# Fitting a minibinder to a Crp-like helix-turn-helix domain

A tryptophan sits on one helix of this target, a Crp-like helix-turn-helix domain protein from Hyphomicrobiales, amid methionines and other aromatic rings. An 89-residue minibinder faces that surface with its first and fourth helices.

Target sequence: MHIHERLARWLLMSHDRVDGDEIILTHDFIALMLGVRRPSITTGLHLLEGKKLVRSERGRITIRDRRGLEDFAGEAYGKPEEEYSQLFGPQN

Starting binder: MSDYEKALIYLRDLLIAQAEGDKKKAKKAAKKLAKYLSPKQKEFFKEYLKAYKRLKEEYPNASKEEMFPRIMKIGAKLHEGLKKEAEAQ

Structure prediction before any mutation:
């Protein structure tokens, strides 16, 4: 699973589990957890912003188009019990 | 690899283990994390552990899915505290 799809899935999992549309996370923290360098996350968030799917500010990411973000993440999204292994596990 | 870089590896391991509900892995990761923290960084880690305990007490019946963003929020706060102290060295 590509890093930008993994990022989108994290944002969707978080969005499912908070009130409202704001996710309070930094680029550095997301990069740490996904096992990539921060520029990859910054590039991924910029891509999603360009598609009008999210709005990224310092320490805050706002979901703008939930349906579009689901489409970007791919058809595997929606199986919560498998999400952590898909998000963090495969380092193959 | 610096102590800070090693701490981040085990911080990630800890947060994943707690999000998965794997108490054995979480205990191992916490012990390893503590090995690489300065005294000031350990204070941030103690505050994280208190916050995690409070989450478990406040949401005793929450699913792993419900706990995930709450754990990540307090984990991000710990990460920032560790980073700030590493930079202030």
């Amino acid at each position: 699973m590509h890093i930008h799809e993994r990022l989108a899935r994290w944002l969707l999992m978080s969005h499912d589990r908070v009130d409202g549309d704001e996710i309070i996370l930094t680029h550095d923290f997301i990069a740490l957890m996904l096992g990539v360098r921060r520029p990859s996350i910054t590039t991924g968030l910029h891509l999603l912003e360009g598609k009008k799917l999210v709005r990224s500010e310092r320490g805050r990411i706002t979901i703008r188009d939930r349906r579009g973000l689901e489409d970007f993440a791919g058809e595997a999204y929606g199986k919560p019990e498998e999400e952590y292994s898909q998000l963090f596990g495969p380092q193959n | 690899m610096s102590d800070y870089e090693k701490a981040l590896i085990y911080l990630r391991d800890l947060l994943i283990a707690q999000a998965e509900g794997d108490k054995k892995k979480a205990k191992k990761a916490a012990k390893k994390l503590a090995k690489y923290l300065s005294p000031k960084q350990k204070e941030f880690f103690k505050e994280y552990l208190k916050a995690y305990k409070r989450l478990k007490e406040e949401y005793p019946n929450a699913s792993k899915e419900e706990m995930f963003p709450r754990i990540m929020k307090i984990g991000a706060k710990l990460h920032e505290g560790l980073k700030k102290e590493a930079e202030a060295q």

All structures and binding outcomes here are predicted from models, and none is measured.

At the start, binder Phe68 and Met72 touch that tryptophan, the target's Trp10, while binder Arg12, Leu15 and His79 meet the stretch from target Asp28 to Met33. Each trial edits the running best and is compared with it.

## Trial 1: Met72→Tyr/His79→Phe

What happens when both of these helix 4 positions receive six-membered rings? The predicted effect is negative. Tyr72 keeps methionine's contacts with target Trp10, Phe29 and Met33 and adds Phe88, while Phe79 retains histidine's neighbours. Binder Leu11 replaces Leu8 against target Leu32. These contacts do not explain the decline, and the starting design stays.

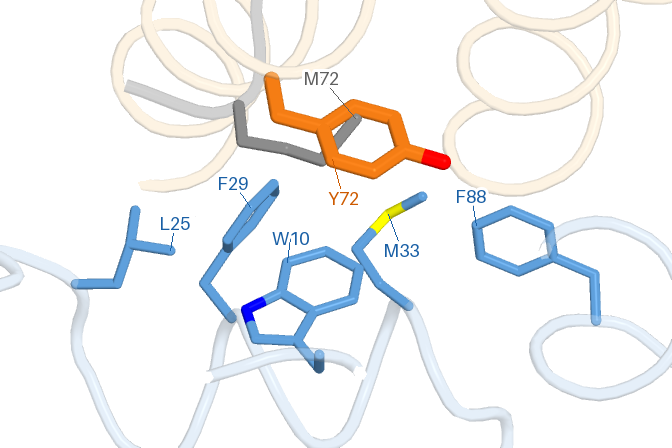
Met72→Tyr near target Trp10, Phe29, Met33 and Phe88, with the old side chain gray, the new one orange and the target's residues blue. Dashes in these pictures mark polar contacts in a single prediction; the text follows the consensus of the predictions, so the two can differ.

## Trial 2: Met72→Tyr

How does the tyrosine fare alone? Its predicted effect is strongly negative. It again reaches target Phe88, but binder Leu8 leaves target Leu32, and the backbone of binder Glu65 loses its hydrogen bond to target Arg17. In this setting, a rigid ring may fit less easily than flexible methionine.

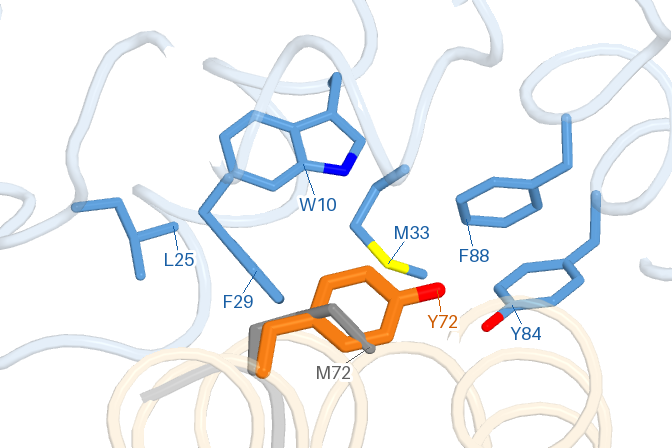
Met72→Tyr among target Trp10, Phe29, Met33, Tyr84 and Phe88.

## Trial 3: Leu11→Trp

Is there room for tryptophan here on helix 1? The model predicts a large negative effect. Leu11 only grazes target Leu32, and with the much larger ring the binder finds no reliable placement. Crowding is a plausible cause.

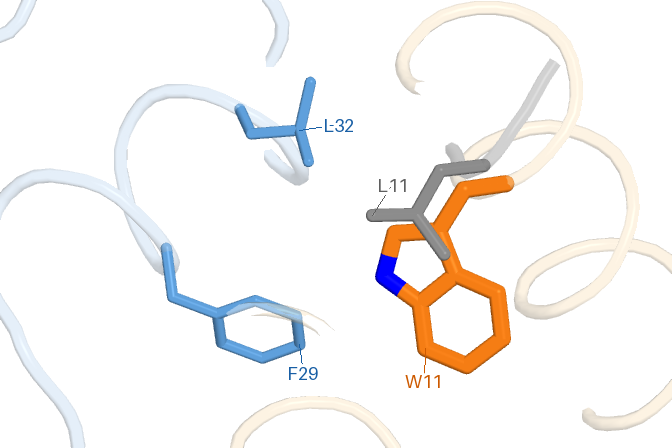
Leu11→Trp beside target Phe29 and Leu32.

## Trial 4: Arg12→His/Ala76→Gln

What comes of a shorter side chain on helix 1 and a longer one on helix 4? Together they have a sharply negative predicted effect, leaving the binding geometry uncertain. Arg12 normally hydrogen-bonds to the backbone of target Leu32 and Met33, which histidine may be too short to reach. Ala76, which rests on target Phe29, changes too, so the blame cannot be assigned.

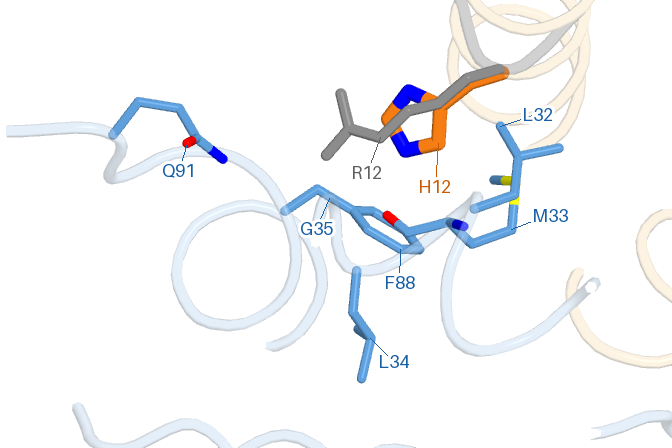
Arg12→His, laid onto the earlier design's pose, near target Leu32, Met33 and Phe88.

## Trial 5: Arg12→Trp/His79→Trp

Can tryptophans serve at these two positions? The predicted effect is heavily negative, and no dependable pose emerges. Both original residues touch target Leu32, so two bulky rings might crowd it. Tryptophan also lacks the flexible, charged tip that arginine offers the target's backbone.

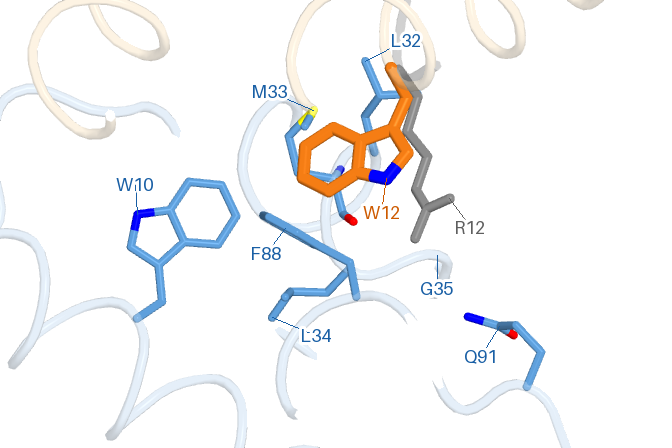
Arg12→Trp, laid onto the earlier design's pose, near target Leu32, Met33 and Gly35.

## Trial 6: His79→Phe

What does phenylalanine do here by itself? The predicted effect is neutral. Like histidine, it lies against target Asp28, Phe29 and Leu32, suggesting that either flat ring fits. Binder Glu80 gains a hydrogen bond to target Thr26 without evident benefit, and the edit is not kept.

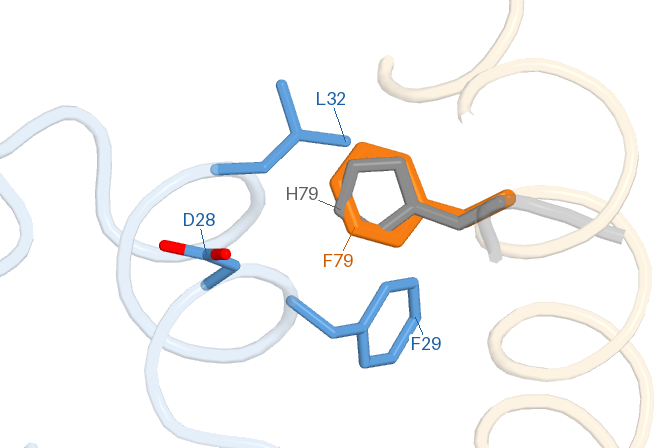
His79→Phe beside target Asp28, Phe29 and Leu32.

## Trial 7: Glu80→Lys

Does reversing this charge on helix 4 matter? Predicted binding is essentially unchanged. Glu80 only brushes target Thr26, and lysine makes no lasting contact, as expected of a peripheral position. The starting design remains the running best.

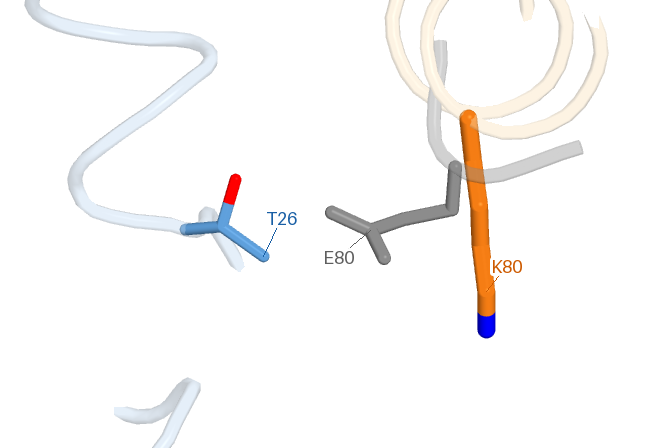
Glu80→Lys near target Thr26.

## Trial 8: Ala19→Ile/Ala76→Gln

What if an alanine on each contacting helix grows? The predicted effect is positive, and the pair becomes the running best. Ile19 keeps target Tyr84 and adds Phe88, ring faces suited to a hydrophobic branch. Gln76 extends from target Phe29 to Leu25 and Thr26, hydrogen-bonding to Thr26 and to the backbone of Ile24 and Thr26, a natural role for an amide.

Elsewhere, binder Leu11 gains target Leu32, binder Phe68 leaves target Phe88, and binder Glu65 loses its backbone bond. Neither edit can be credited alone.

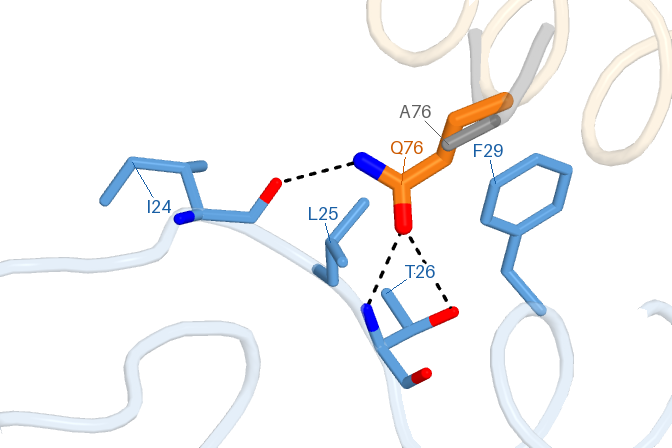
Ala76→Gln with target Ile24, Leu25, Thr26 and Phe29.

## Trial 9: Leu15→Phe/Glu65→Leu

How does the interface respond to a ring at 15 and an uncharged residue at 65? The predicted effect comes out negative. Phe15 touches target Phe29 and Met33, as leucine does. Leu65 trades side-chain contact with target Arg17 for Pro80 and Tyr84, bonding to Arg17 through its backbone.

Binder Lys64 gains a salt bridge to target Glu81, and binder Glu20 a hydrogen bond to target Tyr84. However, binder Phe68 loses target Arg17 and Tyr84, and binder Leu11 loses target Leu32. The lost packing may outweigh the gains, and both edits are dropped.

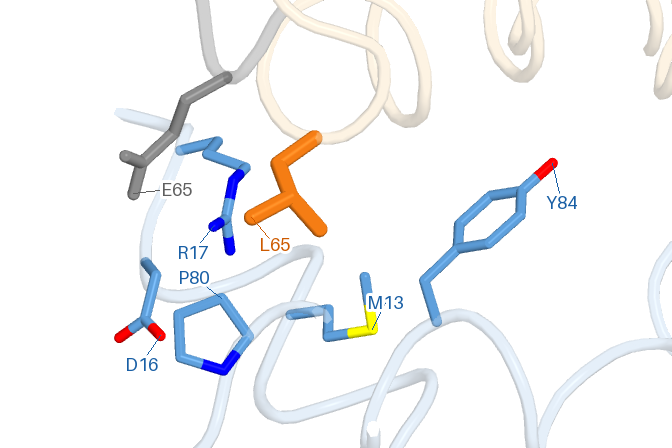
Glu65→Leu near target Arg17, Pro80 and Tyr84.

## Trial 10: Arg12→Gly/Asp13→Asn

What follows when two neighbours on helix 1 lose their charges? The prediction is a negative effect. In the running best, Arg12 bonds to the backbone of target Leu32, Met33 and Phe88, despite lying near the like-charged target Arg6. Glycine hardly reaches Leu32 and can also loosen a helix. Asn13 settles closer to target Gln91, and binder Phe68 gains target Met13, but these apparently do not compensate.

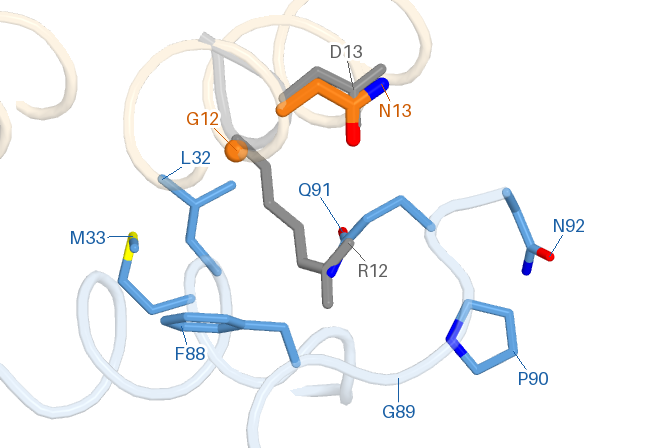
Arg12→Gly/Asp13→Asn near target Leu32, Met33, Phe88 and Gln91.

## Trial 11: Glu65→Gly

Does position 65 need a side chain? Removing it has a negative predicted effect. Glycine bonds to target Arg17 through its backbone but gives up glutamate's packing there. Losing a negative charge beside arginine, or some helix stability, could account for the cost.

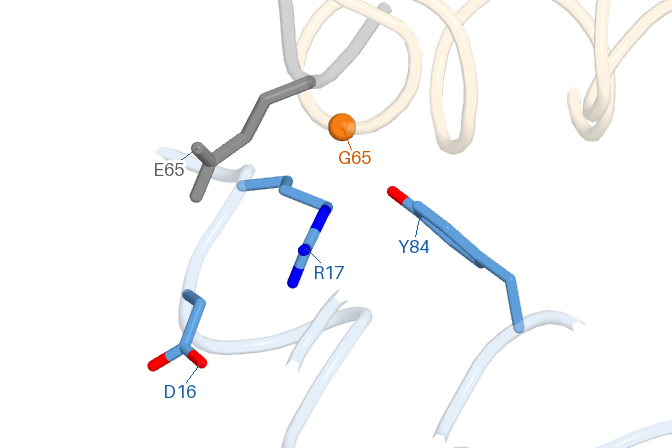
Glu65→Gly near target Asp16, Arg17 and Tyr84.

## Trial 12: Ile16→Leu/Gln76→Arg

What happens with an isomer at 16 and a positive charge at 76? The predicted effect is severely negative, and the model cannot place the binder with confidence. Ile16 normally touches target Phe88 and Gln91. Gln76 can both donate and accept hydrogen bonds around target Ile24 and Thr26, whereas arginine is longer and only donates. That mismatch is plausible, though the pair does not isolate it.

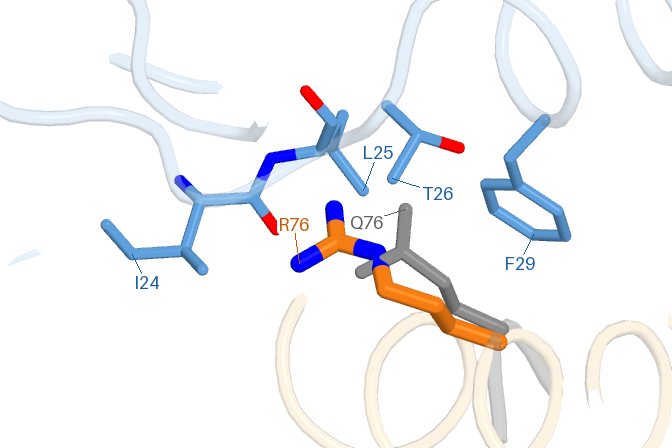
Gln76→Arg, laid onto the earlier design's pose, near target Ile24, Thr26 and Phe29.

## Trial 13: Arg12→Met/Glu80→Gln

Can uncharged side chains of similar shape stand in? Their predicted effect is strongly negative, with no trustworthy pose. Methionine has much of arginine's length but cannot donate its hydrogen bonds to the target's backbone. Since position 80 barely meets target Thr26 and tolerates lysine in trial 7, position 12 is the likelier cause.

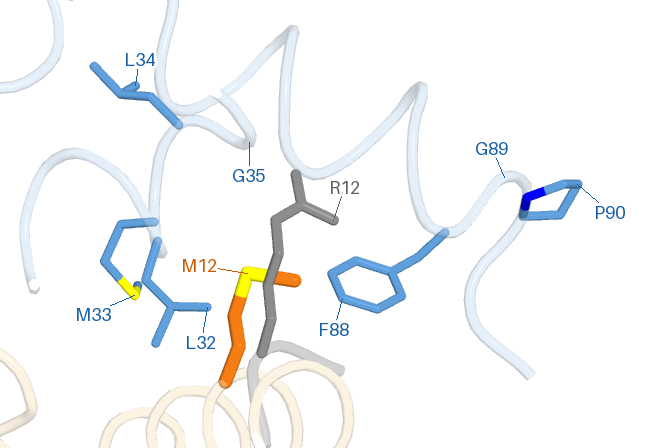
Arg12→Met near target Leu32, Met33 and Phe88.

## Trial 14: Leu15→Ile

Does moving a single methyl branch on helix 1 make a difference? Its predicted effect is positive, and Ile15 joins the running best. It touches target Phe29 and Met33, just as leucine does, while binder Met72 loses contact with that methionine. Isoleucine may fit this hydrophobic patch more neatly, but the contacts alone do not show why.

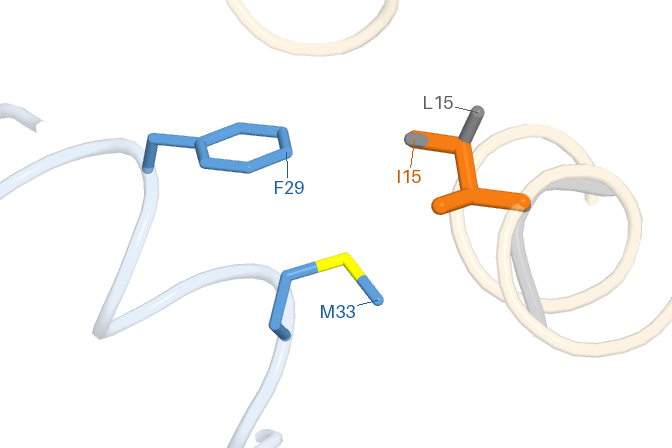
Leu15→Ile against target Phe29 and Met33.

## Trial 15: Glu65→Arg/His79→Phe

What about a charge reversal at 65 alongside phenylalanine at 79? Negative is the predicted effect here, so neither is kept. Arg65 bonds to the backbone of target Asp16 and still lies against target Arg17, now positive beside positive. Phe79 keeps histidine's contacts and is neutral alone in trial 6, which points tentatively to the charge reversal.

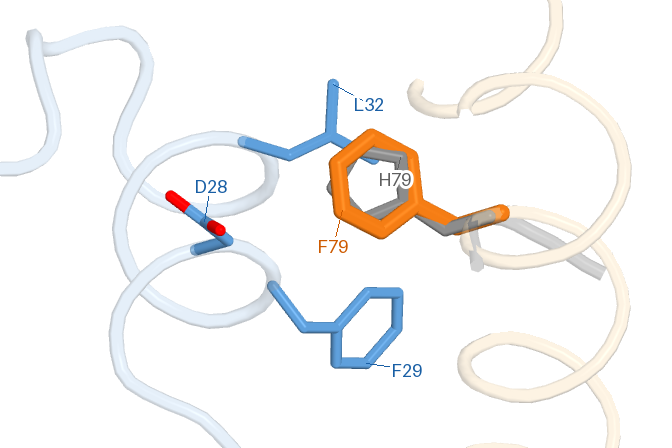
His79→Phe next to target Asp28, Phe29 and Leu32.

## Trial 16: Pro69→Val/Met72→Tyr

How do valine and tyrosine behave a turn apart on helix 4? The pair has a positive predicted effect and is carried forward. Val69 keeps proline's contacts with target Arg17 and Val18 and adds Ser14. Tyr72 retains target Trp10 and Phe29, reaches Leu25 and Ser14, and hydrogen-bonds to that serine. Binder Glu65 regains its backbone bond to target Arg17, and binder Phe68 exchanges target Ser14 for Met13, while binder Gln76 stops packing against target Thr26.

In trials 1 and 2, the same tyrosine meets target Met33 and Phe88 instead. Replacing proline may let the helix present the ring differently, although the edits kept since then could also matter.

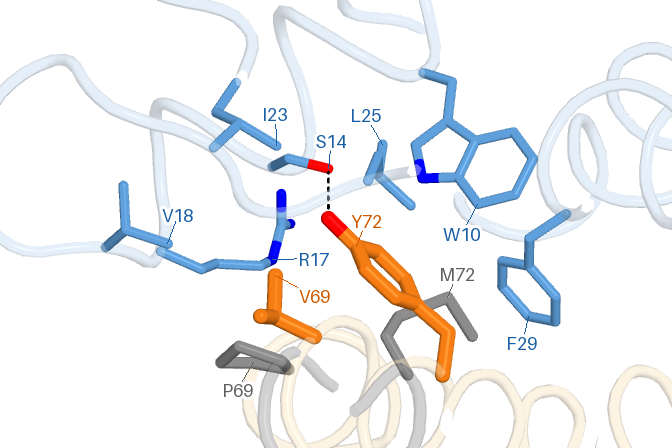
Pro69→Val/Met72→Tyr among target Trp10, Ser14, Arg17, Val18, Leu25 and Phe29.

## Trial 17: Leu11→Phe/Glu20→Gln

What do a ring at 11 and an amide at 20 bring to helix 1? They bring a large negative predicted effect. Phe11 keeps leucine's contact with target Leu32, but binder Ile15 loses target Phe29. Gln20 holds neither glutamate's packing on target Tyr84 nor its hydrogen bond to target Gln91. Crowding at 11, also suspected with tryptophan, and these lost contacts could each contribute.

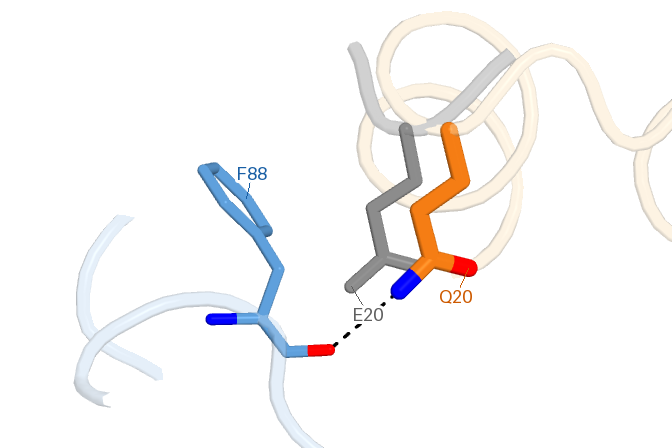
Glu20→Gln near target Phe88, with the old binder laid onto the new pose.

## Trial 18: Ile19→Tyr/Glu65→Gln

How do tyrosine at 19 and glutamine at 65 fare? The predicted effect is steeply negative, and the binder shifts on the target. Position 19 leaves target Tyr84 and Phe88 for Arg17, while position 65 leaves Arg17 for target Leu25 and Phe29. Binder Ile16, Glu20 and Phe68 also lose contacts. Tyrosine may be too large for isoleucine's place, though glutamate's charge disappears as well.

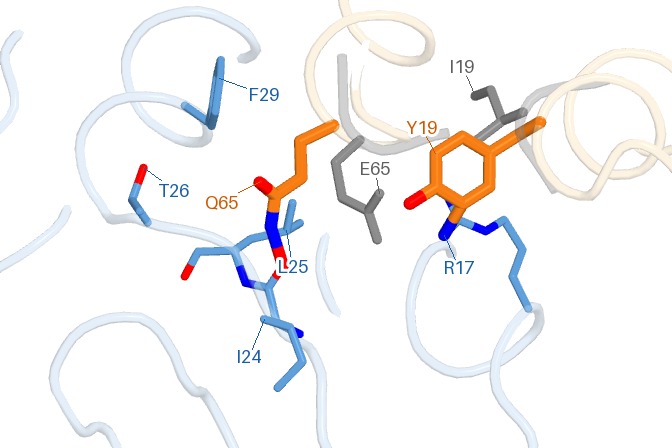
Ile19→Tyr/Glu65→Gln near target Arg17, Leu25 and Phe29, with the old binder laid onto the new pose.

## Trial 19: Leu8→Phe/Phe68→Ala

What if helix 1 gains a ring and helix 4 loses one? A strongly negative effect is predicted, with no settled binding position. Leu8 only skims target Leu32, whereas Phe68 spans target Trp10, Met13, Arg17 and Tyr84. Alanine probably leaves a hollow there, although Phe8 may share the blame.

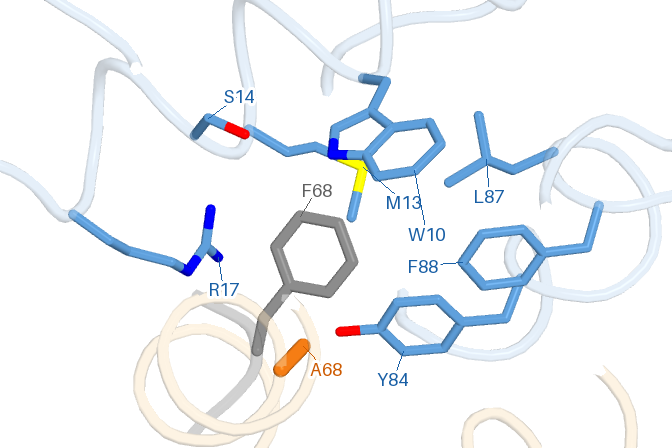
Phe68→Ala, laid onto the earlier design's pose, among target Trp10, Met13, Arg17 and Tyr84.

## What this target wants from a binder

The overall best is the design from trial 16, carrying Leu15→Ile/Ala19→Ile/Pro69→Val/Met72→Tyr/Ala76→Gln. Its modelled interface is confident, and its predicted effect relative to the start is strongly positive.

Final binder: MSDYEKALIYLRDLIIAQIEGDKKKAKKAAKKLAKYLSPKQKEFFKEYLKAYKRLKEEYPNASKEEMFVRIYKIGQKLHEGLKKEAEAQ

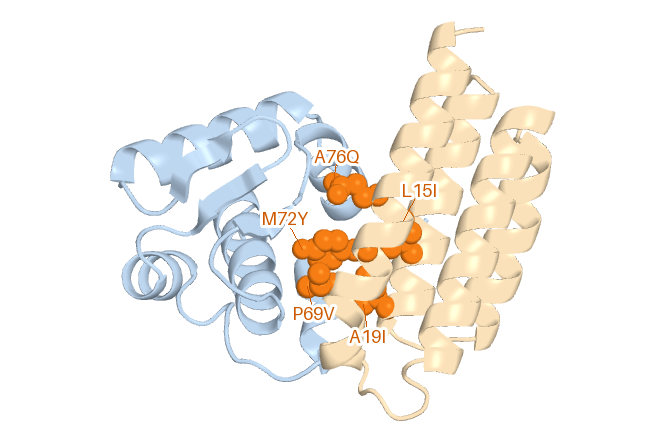
The final complex, with the target pale blue, the binder pale orange and the side chains that differ from the start as orange spheres.

On binder helix 1, the predictions favor arginine at 12, hydrogen-bonding to the backbone of target Leu32, Met33 and Phe88. Every design that replaces it does worse, though each carries another edit. They also favor compact hydrophobic side chains: Leu11 against target Leu32, Ile15 against Phe29 and Met33, and Ile16 and Ile19 against Phe88. Binder Glu20 adds a hydrogen bond to target Gln91.

On helix 4, they favor Glu65 beside target Arg17, and the rings of Phe68 and Tyr72 against target Trp10. The tyrosine is favored only in the later setting that includes Val69, where it bonds to target Ser14. Binder Gln76 supplies an amide for target Ile24 and Thr26. Position 79 accepts histidine or, when changed alone, phenylalanine, while binder Lys83, never edited, pairs with target Asp28.

The predictions discourage aromatic rings at binder positions 11, 15 and 19, removal of the charge at 12 or 65, arginine at 65 or 76, and loss of the ring at 68. Most of these cautions rest on paired edits, so they apply most firmly to the combinations tried.